Student: What is the target, and where does the antibody sit?

Tutor: It is YacC, an uncharacterized protein from Escherichia coli O6:H1. The site is largely helical, with many acidic side chains and some hydrophobic patches. All structures here are modeled, so read every effect on binding as predicted, not measured.

Student: The target sequence is: YALSESEAEDMADLTAVFVFLKNDCGYQNLPNGQIRRALVFFAQQNQWDLSNYDTFDMKALGEDSYRDLSGIGIPVAKKCKALARDSLSLLAYVK

The starting Fv is: VH: QVELVQSGAEVKKPGESLKISCKGSGYIFNFKFIGWVRQAPGKGLEWMGEIYLSLSHTEYSPSFQGQVTISADKSISTAYLQWSSLKASDTAMYYCARLAPERSLMRYWGQGTLVTVSS VL: DIALTQPASVSGSPGQSITISCTGTSSDVGRYNDVSWYQQHPGKAPKLMIYEDSKRPSGVSNRFSGSKSGNTASLTISGLQAEDEADYYCSSYFKKKKRWVFGGGTKLTVL

In silico complex, binder last:
Amino acid sequence: YALSESEAEDMADLTAVFVFLKNDCGYQNLPNGQIRRALVFFAQQNQWDLSNYDTFDMKALGEDSYRDLSGIGIPVAKKCKALARDSLSLLAYVK
Amino acid sequence: QVELVQSGAEVKKPGESLKISCKGSGYIFNFKFIGWVRQAPGKGLEWMGEIYLSLSHTEYSPSFQGQVTISADKSISTAYLQWSSLKASDTAMYYCARLAPERSLMRYWGQGTLVTVSS
Amino acid sequence: DIALTQPASVSGSPGQSITISCTGTSSDVGRYNDVSWYQQHPGKAPKLMIYEDSKRPSGVSNRFSGSKSGNTASLTISGLQAEDEADYYCSSYFKKKKRWVFGGGTKLTVL
Repeated sequence: YALSESEAEDMADLTAVFVFLKNDCGYQNLPNGQIRRALVFFAQQNQWDLSNYDTFDMKALGEDSYRDLSGIGIPVAKKCKALARDSLSLLAYVK
Repeated sequence: QVELVQSGAEVKKPGESLKISCKGSGYIFNFKFIGWVRQAPGKGLEWMGEIYLSLSHTEYSPSFQGQVTISADKSISTAYLQWSSLKASDTAMYYCARLAPERSLMRYWGQGTLVTVSS
Repeated sequence: DIALTQPASVSGSPGQSITISCTGTSSDVGRYNDVSWYQQHPGKAPKLMIYEDSKRPSGVSNRFSGSKSGNTASLTISGLQAEDEADYYCSSYFKKKKRWVFGGGTKLTVL
């Protein structure tokens, strides 16, 4: 089965978390390639079919989700601590 | 095939407490906004508030601020709506909904939890 | 002061087109706030029909179309069918106020 609208949103939301960690939380050495591989690994663990991935505007969806994170009115340090706690283990599965 | 599964119908008396749940699927649920919507019998939809689970960040409609508590348990991908003291006017159907990026729409809805409060 | 106004009811015969309006009380519905539309059959959860004023999600018939002009959004249903009989709600998220607003709902009757 091809990637659903829900699964594309899930990919975008997870992408935005990693981009926030890289850009706003001091993980500047996190390579974009590792983020991509972590997202592919996540999709594989959920048995998602990425054959139609290019039919979604994933850059726009990711930017929308990133703006949501930036717009949450709590200190950046608190966002960084919680999001890192909840997401960085996925990166440990890939290099 | 998104599924939001809400807890079952409730019949309560005024003054009792209640906590209803909305369970999402998978780890990704923690990185989403989940909204709560009320529908009184024969009435329209009313937004009550929302939560971003990973950050435990809540926003409330002014109409519901101080009237309910929205919370989450990230370990089980679950959001909650809670009353400390129910009123008869709390009788309604309660929906949770998954919000899209930029909170642009409510794409996926739970099946609803009917709460009946009567003496 | 933020409200979305819909007619209480509309009706049409099978095969006709009908339009449901959704008007904001200010320019808040206009260029800054996307409008979404939801269909609700009795006893069922709402279903997203239109988002970003005019876009259809996968699985929604092209008989449903949306538009927006000024501070009024419109849902048009062409080729009315019996299963279209439902309640319809418009909604928008107001980013500056950090809140959702629903219209009061419109009952569509198919005669």

Tutor: Numbering is sequential along each chain. Antibody residues carry VH or VL; all others belong to YacC.

Student: The first trial puts alanine in place of VH Ile28, isoleucine in place of VH Thr58 and serine in place of VH Glu102. What happens?

Tutor: It scores above the start, and all three mutations carry forward. In CDR-H3, VH Glu102 forms a salt bridge with Arg67 but lies near Asp64 and Asp68. Serine gives up the bridge, plausibly relieves repulsion, and keeps the backbone hydrogen bond to Asp68. VH Ala28 in CDR-H1 still touches Asp10 and Leu14, while VH Ile58 makes no lasting contact. Their individual contributions can't be separated.

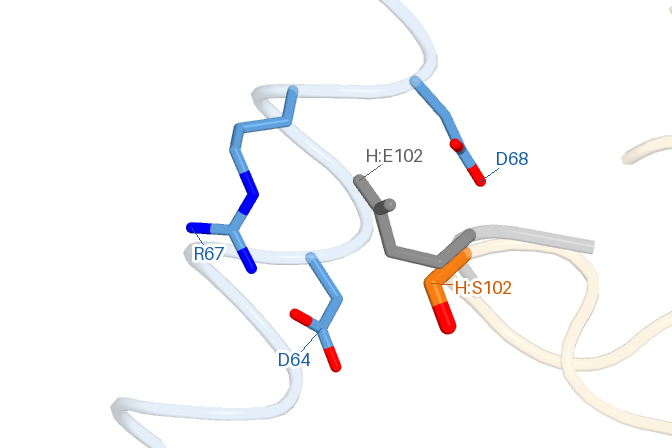
Serine in place of VH Glu102 near Asp64, Arg67 and Asp68, with the old side chain gray, the new orange and target residues blue. In every panel, a dashed line is a polar contact in that particular model; some don't hold up in repeat predictions, and the text doesn't count them.

Student: And tryptophan in place of VH His57, with histidine in place of VH Ser102?

Tutor: That scores about level with the best design so far, which stays. Either ring at VH 57, in CDR-H2, rests against Ile72. VH His102 hydrogen-bonds to Asp64, without evident overall benefit.

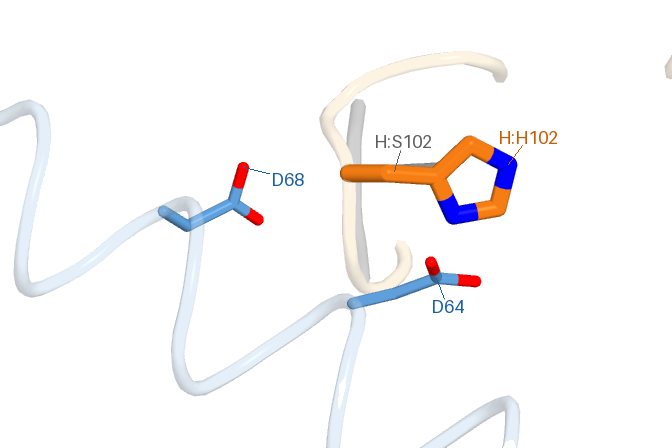
Histidine in place of VH Ser102, beside Asp64 and Asp68.

Student: What about valine in place of VH Ser54, methionine in place of VH His57 and aspartate in place of VH Arg107?

Tutor: It is far inferior by the score. Aspartate replaces salt bridges to Glu5 and Glu9 with a negative charge near Glu9. Valine trades a hydrogen bond to Asp86 for packing there and on Leu83, while methionine still meets Ile72. The lost polar pairings are likely culprits.

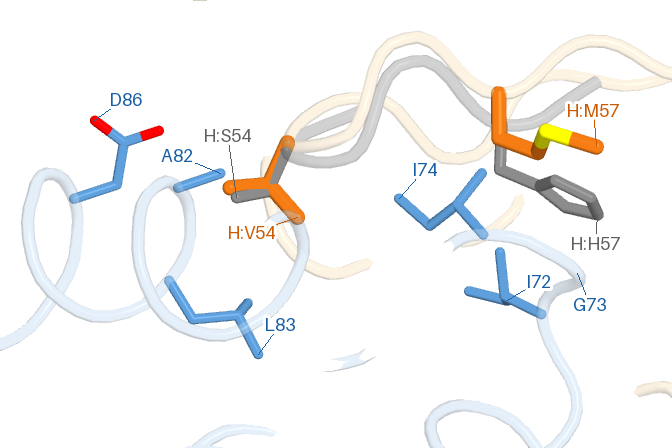
Valine in place of VH Ser54 and methionine in place of VH His57, with Ile72, Leu83 and Asp86.

Student: Suppose leucine goes in place of both VH Tyr27 and VH Lys32, and asparagine in place of VL Ser58?

Tutor: That scores below the best design so far. Tyrosine hydrogen-bonds to the backbone of Asp86 and Ser87 and lies against Leu14, Phe42 and Leu90; leucine keeps only Phe42. The lysine's salt bridges to Asp10 and Asp13 also vanish. Asparagine's added contact with Glu5 apparently cannot compensate.

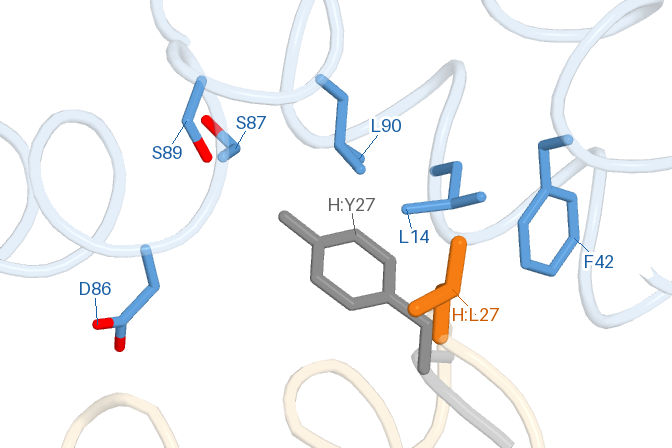
Leucine in place of VH Tyr27, with Leu14, Phe42, Asp86 and Ser87.

Student: How about histidine in place of VH Ala100 and glycine in place of VL Asn33?

Tutor: This pair is superior by the score and is kept. Alanine only grazes Glu9, whereas histidine packs against it and forms a hydrogen bond. VH Arg98 also gains a salt bridge to Asp13. Both suit an acidic surface, though an indirect effect of the glycine, which has no stable target contact, remains possible.

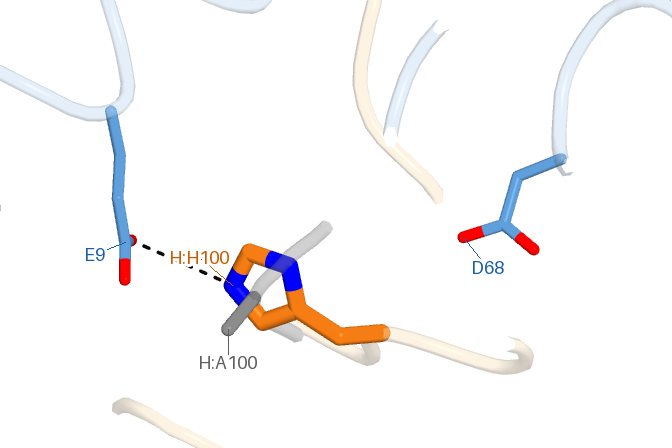
Histidine in place of VH Ala100, with Glu9 and Asp68.

Student: What of glutamate in place of VH Leu99, alanine in place of VL Pro57 and proline in place of VL Lys96?

Tutor: The score hardly moves, so none is kept. VL Pro57 merely brushes Glu5, and none of the new residues steadily engages YacC.

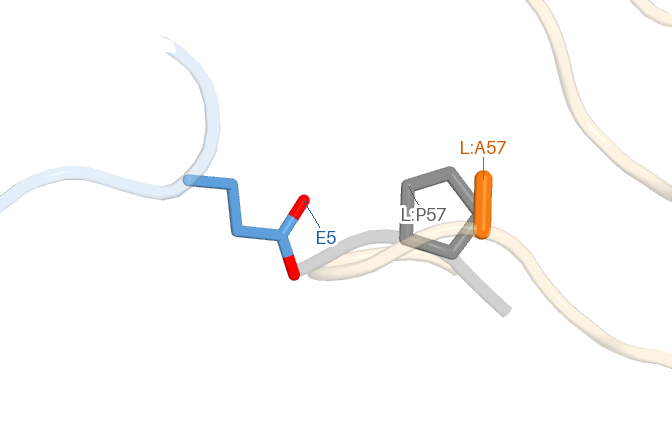
Alanine in place of VL Pro57, near Glu5.

Student: And tryptophan in place of VH Leu55, arginine in place of VH His100 and tyrosine in place of VH Ser102?

Tutor: It roughly ties with the best design so far, which stands. Tryptophan keeps leucine's contacts with Ile72, Ile74, Lys79 and Leu83 and adds Leu69. Arginine exchanges Glu9 for salt bridges to Asp13 and Asp68, and tyrosine hydrogen-bonds to Arg67. However, VH Tyr52 and VH His57 lose Ile72, perhaps offsetting the gains.

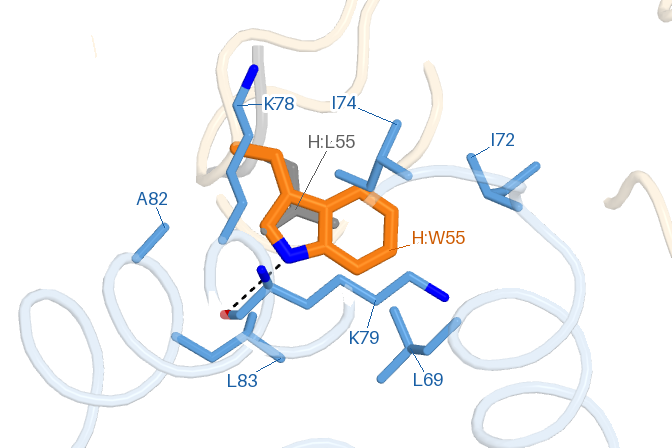
Tryptophan in place of VH Leu55, among Leu69, Ile72, Ile74, Lys79 and Leu83.

Student: What follows from leucine in place of VH Ala28, isoleucine in place of VH Asn30 and methionine in place of VH Arg107?

Tutor: It is probably inferior by the score. Leucine reaches Leu14 and Phe42, but VH Tyr27 loses both. Isoleucine newly touches Asp86. Methionine lies against Glu9 but lacks the charge to bridge to it or Glu5, a plausible cost.

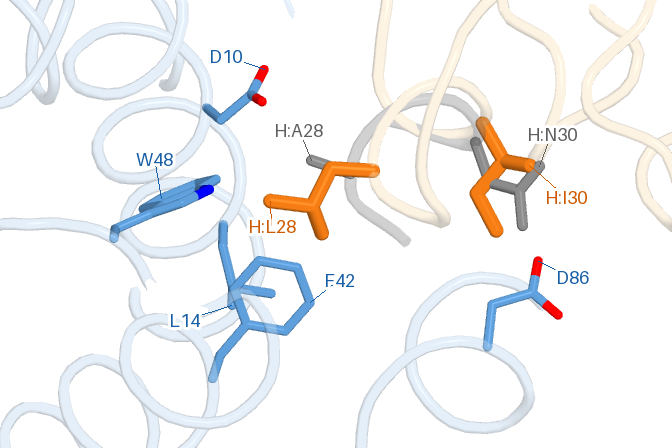
Leucine in place of VH Ala28 and isoleucine in place of VH Asn30, with Leu14, Phe42 and Asp86.

Student: Consider lysine in place of VH Ser54, asparagine in place of VL Pro57 and glutamate in place of VL Ser58.

Tutor: This scores below the best design so far. Lysine forms a salt bridge with Asp86, but VH Tyr27 loses its hydrogen bond to that residue's backbone. Asparagine scarcely reaches Glu5, and glutamate sits close enough that it may repel it.

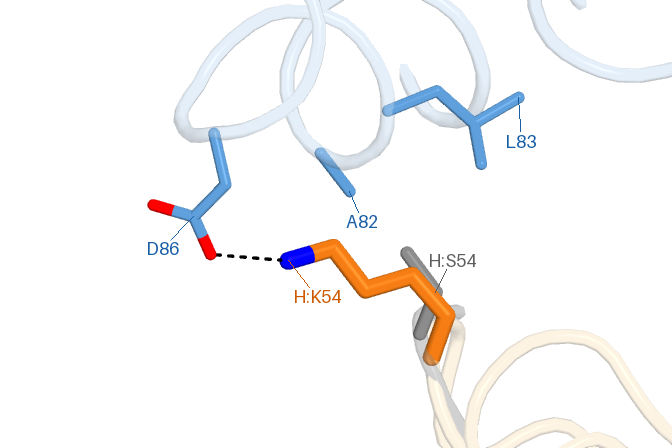
Lysine in place of VH Ser54, with Ala82, Leu83 and Asp86.

Student: What about histidine in place of both VH Ala28 and VH Arg98, plus arginine in place of VL Ser58?

Tutor: The score is about even, and nothing carries forward. VH His28 hydrogen-bonds to Asp10 and reaches Phe42 and Trp48, while VL Arg58 engages Thr55 and Phe56. Losing the salt bridge from VH 98 to Asp13, and some VH Tyr27 packing, may cancel this.

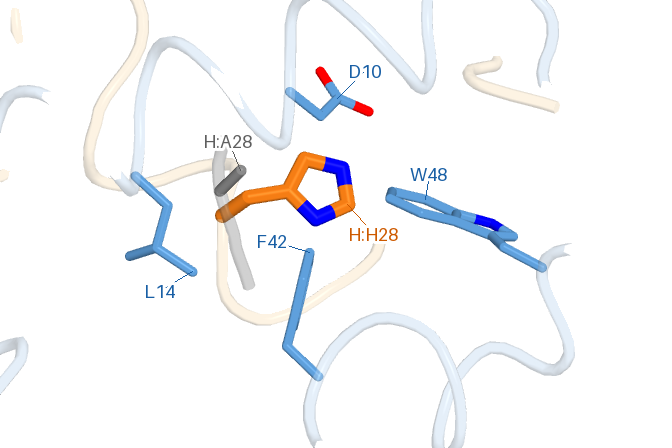
Histidine in place of VH Ala28, with Asp10, Phe42 and Trp48.

Student: And isoleucine in place of VH Asn30, phenylalanine in place of VL Tyr32 and isoleucine in place of VL Arg99?

Tutor: That scores slightly above the best design so far and replaces it. VH Ile30 rests against Asp86, where asparagine has no steady contact. Neither VL position holds on to YacC before or after, so the new packing is a possible but unisolated cause.

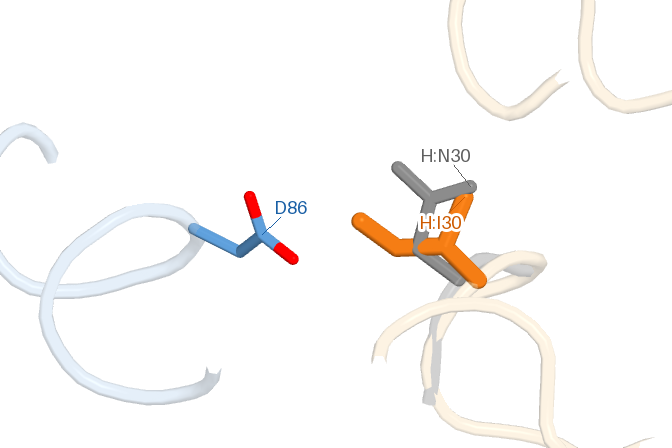
Isoleucine in place of VH Asn30, beside Asp86.

Student: How does leucine in place of VH His57 fare with glutamate in place of VH Ser102?

Tutor: By the score, it is inferior. Leucine retains the Ile72 contact. Glutamate lies against Arg67, Asp68 and Gly71, but loses serine's side-chain hydrogen bonds to Asp68 and the Asp64 backbone. A hydroxyl probably suits these acidic neighbors better than a carboxylate.

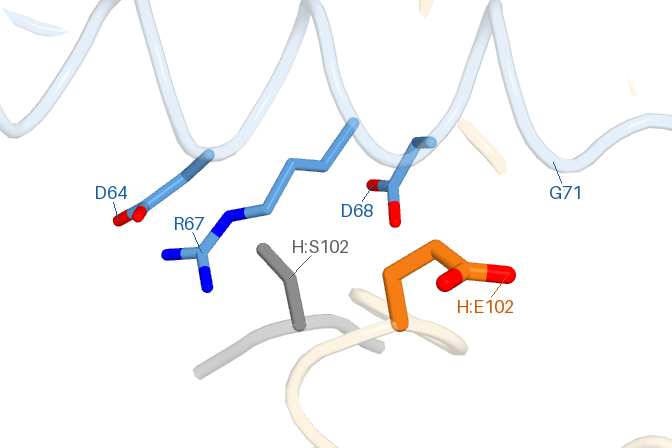
Glutamate in place of VH Ser102, with Asp64, Arg67, Asp68 and Gly71.

Student: What about leucine in place of VH Ala28 and phenylalanine in place of VH His100?

Tutor: The pair scores far below the best design so far. Phenylalanine cannot supply histidine's hydrogen bond to Glu9 and instead meets Asp64 and Ser65, likely poor company for a nonpolar ring. Leucine again takes over Leu14 and Phe42 from VH Tyr27, so either mutation may contribute.

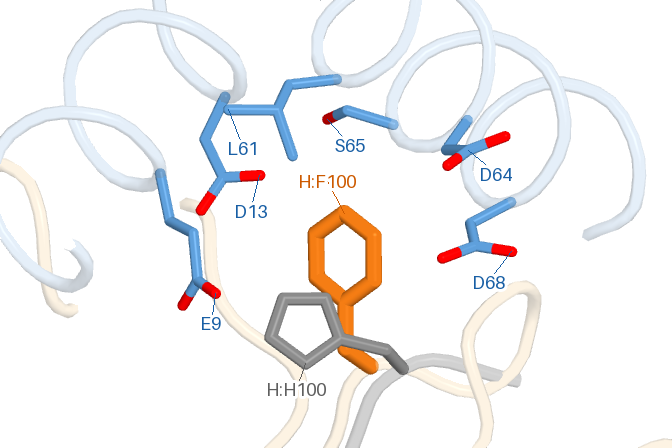
Phenylalanine in place of VH His100, with Glu9, Asp64 and Ser65.

Student: And leucine in place of VH Ala28, glutamine in place of VH Ser102 and asparagine in place of VL Gly33?

Tutor: It scores below the best design so far. Glutamine touches Asp64 and Arg67 but lacks serine's side-chain hydrogen bonds, and asparagine finds no stable contact. Leucine once more appears to displace VH Tyr27. Yet the same tyrosine packing disappears in the level-scoring VH His28 trial, so that loss alone doesn't settle the outcome.

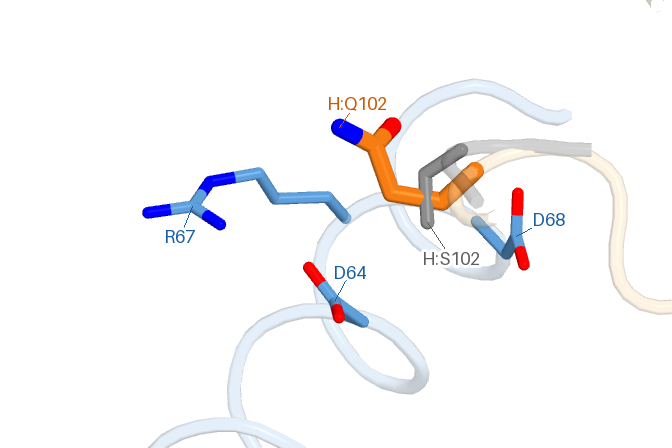
Glutamine in place of VH Ser102, with Asp64, Arg67 and Asp68.

Student: Which design is best overall?

Tutor: The one carrying VH Ala28, VH Ile30, VH Ile58, VH His100, VH Ser102, VL Phe32, VL Gly33 and VL Ile99. It scores far above the start, and its interface is predicted with confidence.

Its sequence is: VH: QVELVQSGAEVKKPGESLKISCKGSGYAFIFKFIGWVRQAPGKGLEWMGEIYLSLSHIEYSPSFQGQVTISADKSISTAYLQWSSLKASDTAMYYCARLHPSRSLMRYWGQGTLVTVSS VL: DIALTQPASVSGSPGQSITISCTGTSSDVGRFGDVSWYQQHPGKAPKLMIYEDSKRPSGVSNRFSGSKSGNTASLTISGLQAEDEADYYCSSYFKKKKIWVFGGGTKLTVL

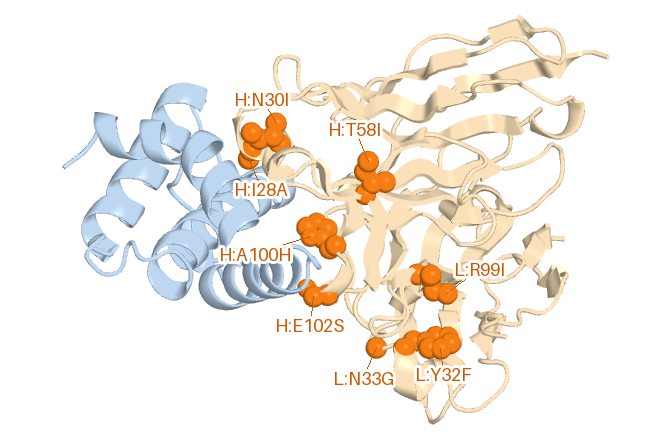
The final complex, with YacC pale blue, the antibody pale orange and side chains that differ from the start as orange spheres.

Student: So what does this target want from a binder?

Tutor: The predictions favor a VH-led interface with positive charges facing YacC's acids: VH Lys32 at Asp10 and Asp13, VH Arg103 at Glu9 and Asp64, and VH Arg107 at Glu5 and Glu9. They favor hydrogen-bond donors too, with VH His100 at Glu9 and the small VH Ser54 and VH Ser102 at Asp86 and Asp68 respectively. Aromatic VH Tyr27 and VH Phe31 cover the Leu14 patch, while VH Tyr52 and VH Leu55 supply hydrophobic packing around Ile72.

Since every trial combines mutations, the cautions are inferences: keep VH 28 small, and avoid acids at VH 102, VH 107 or VL 58, and nonpolar replacements for side chains that pair with YacC's carboxylates.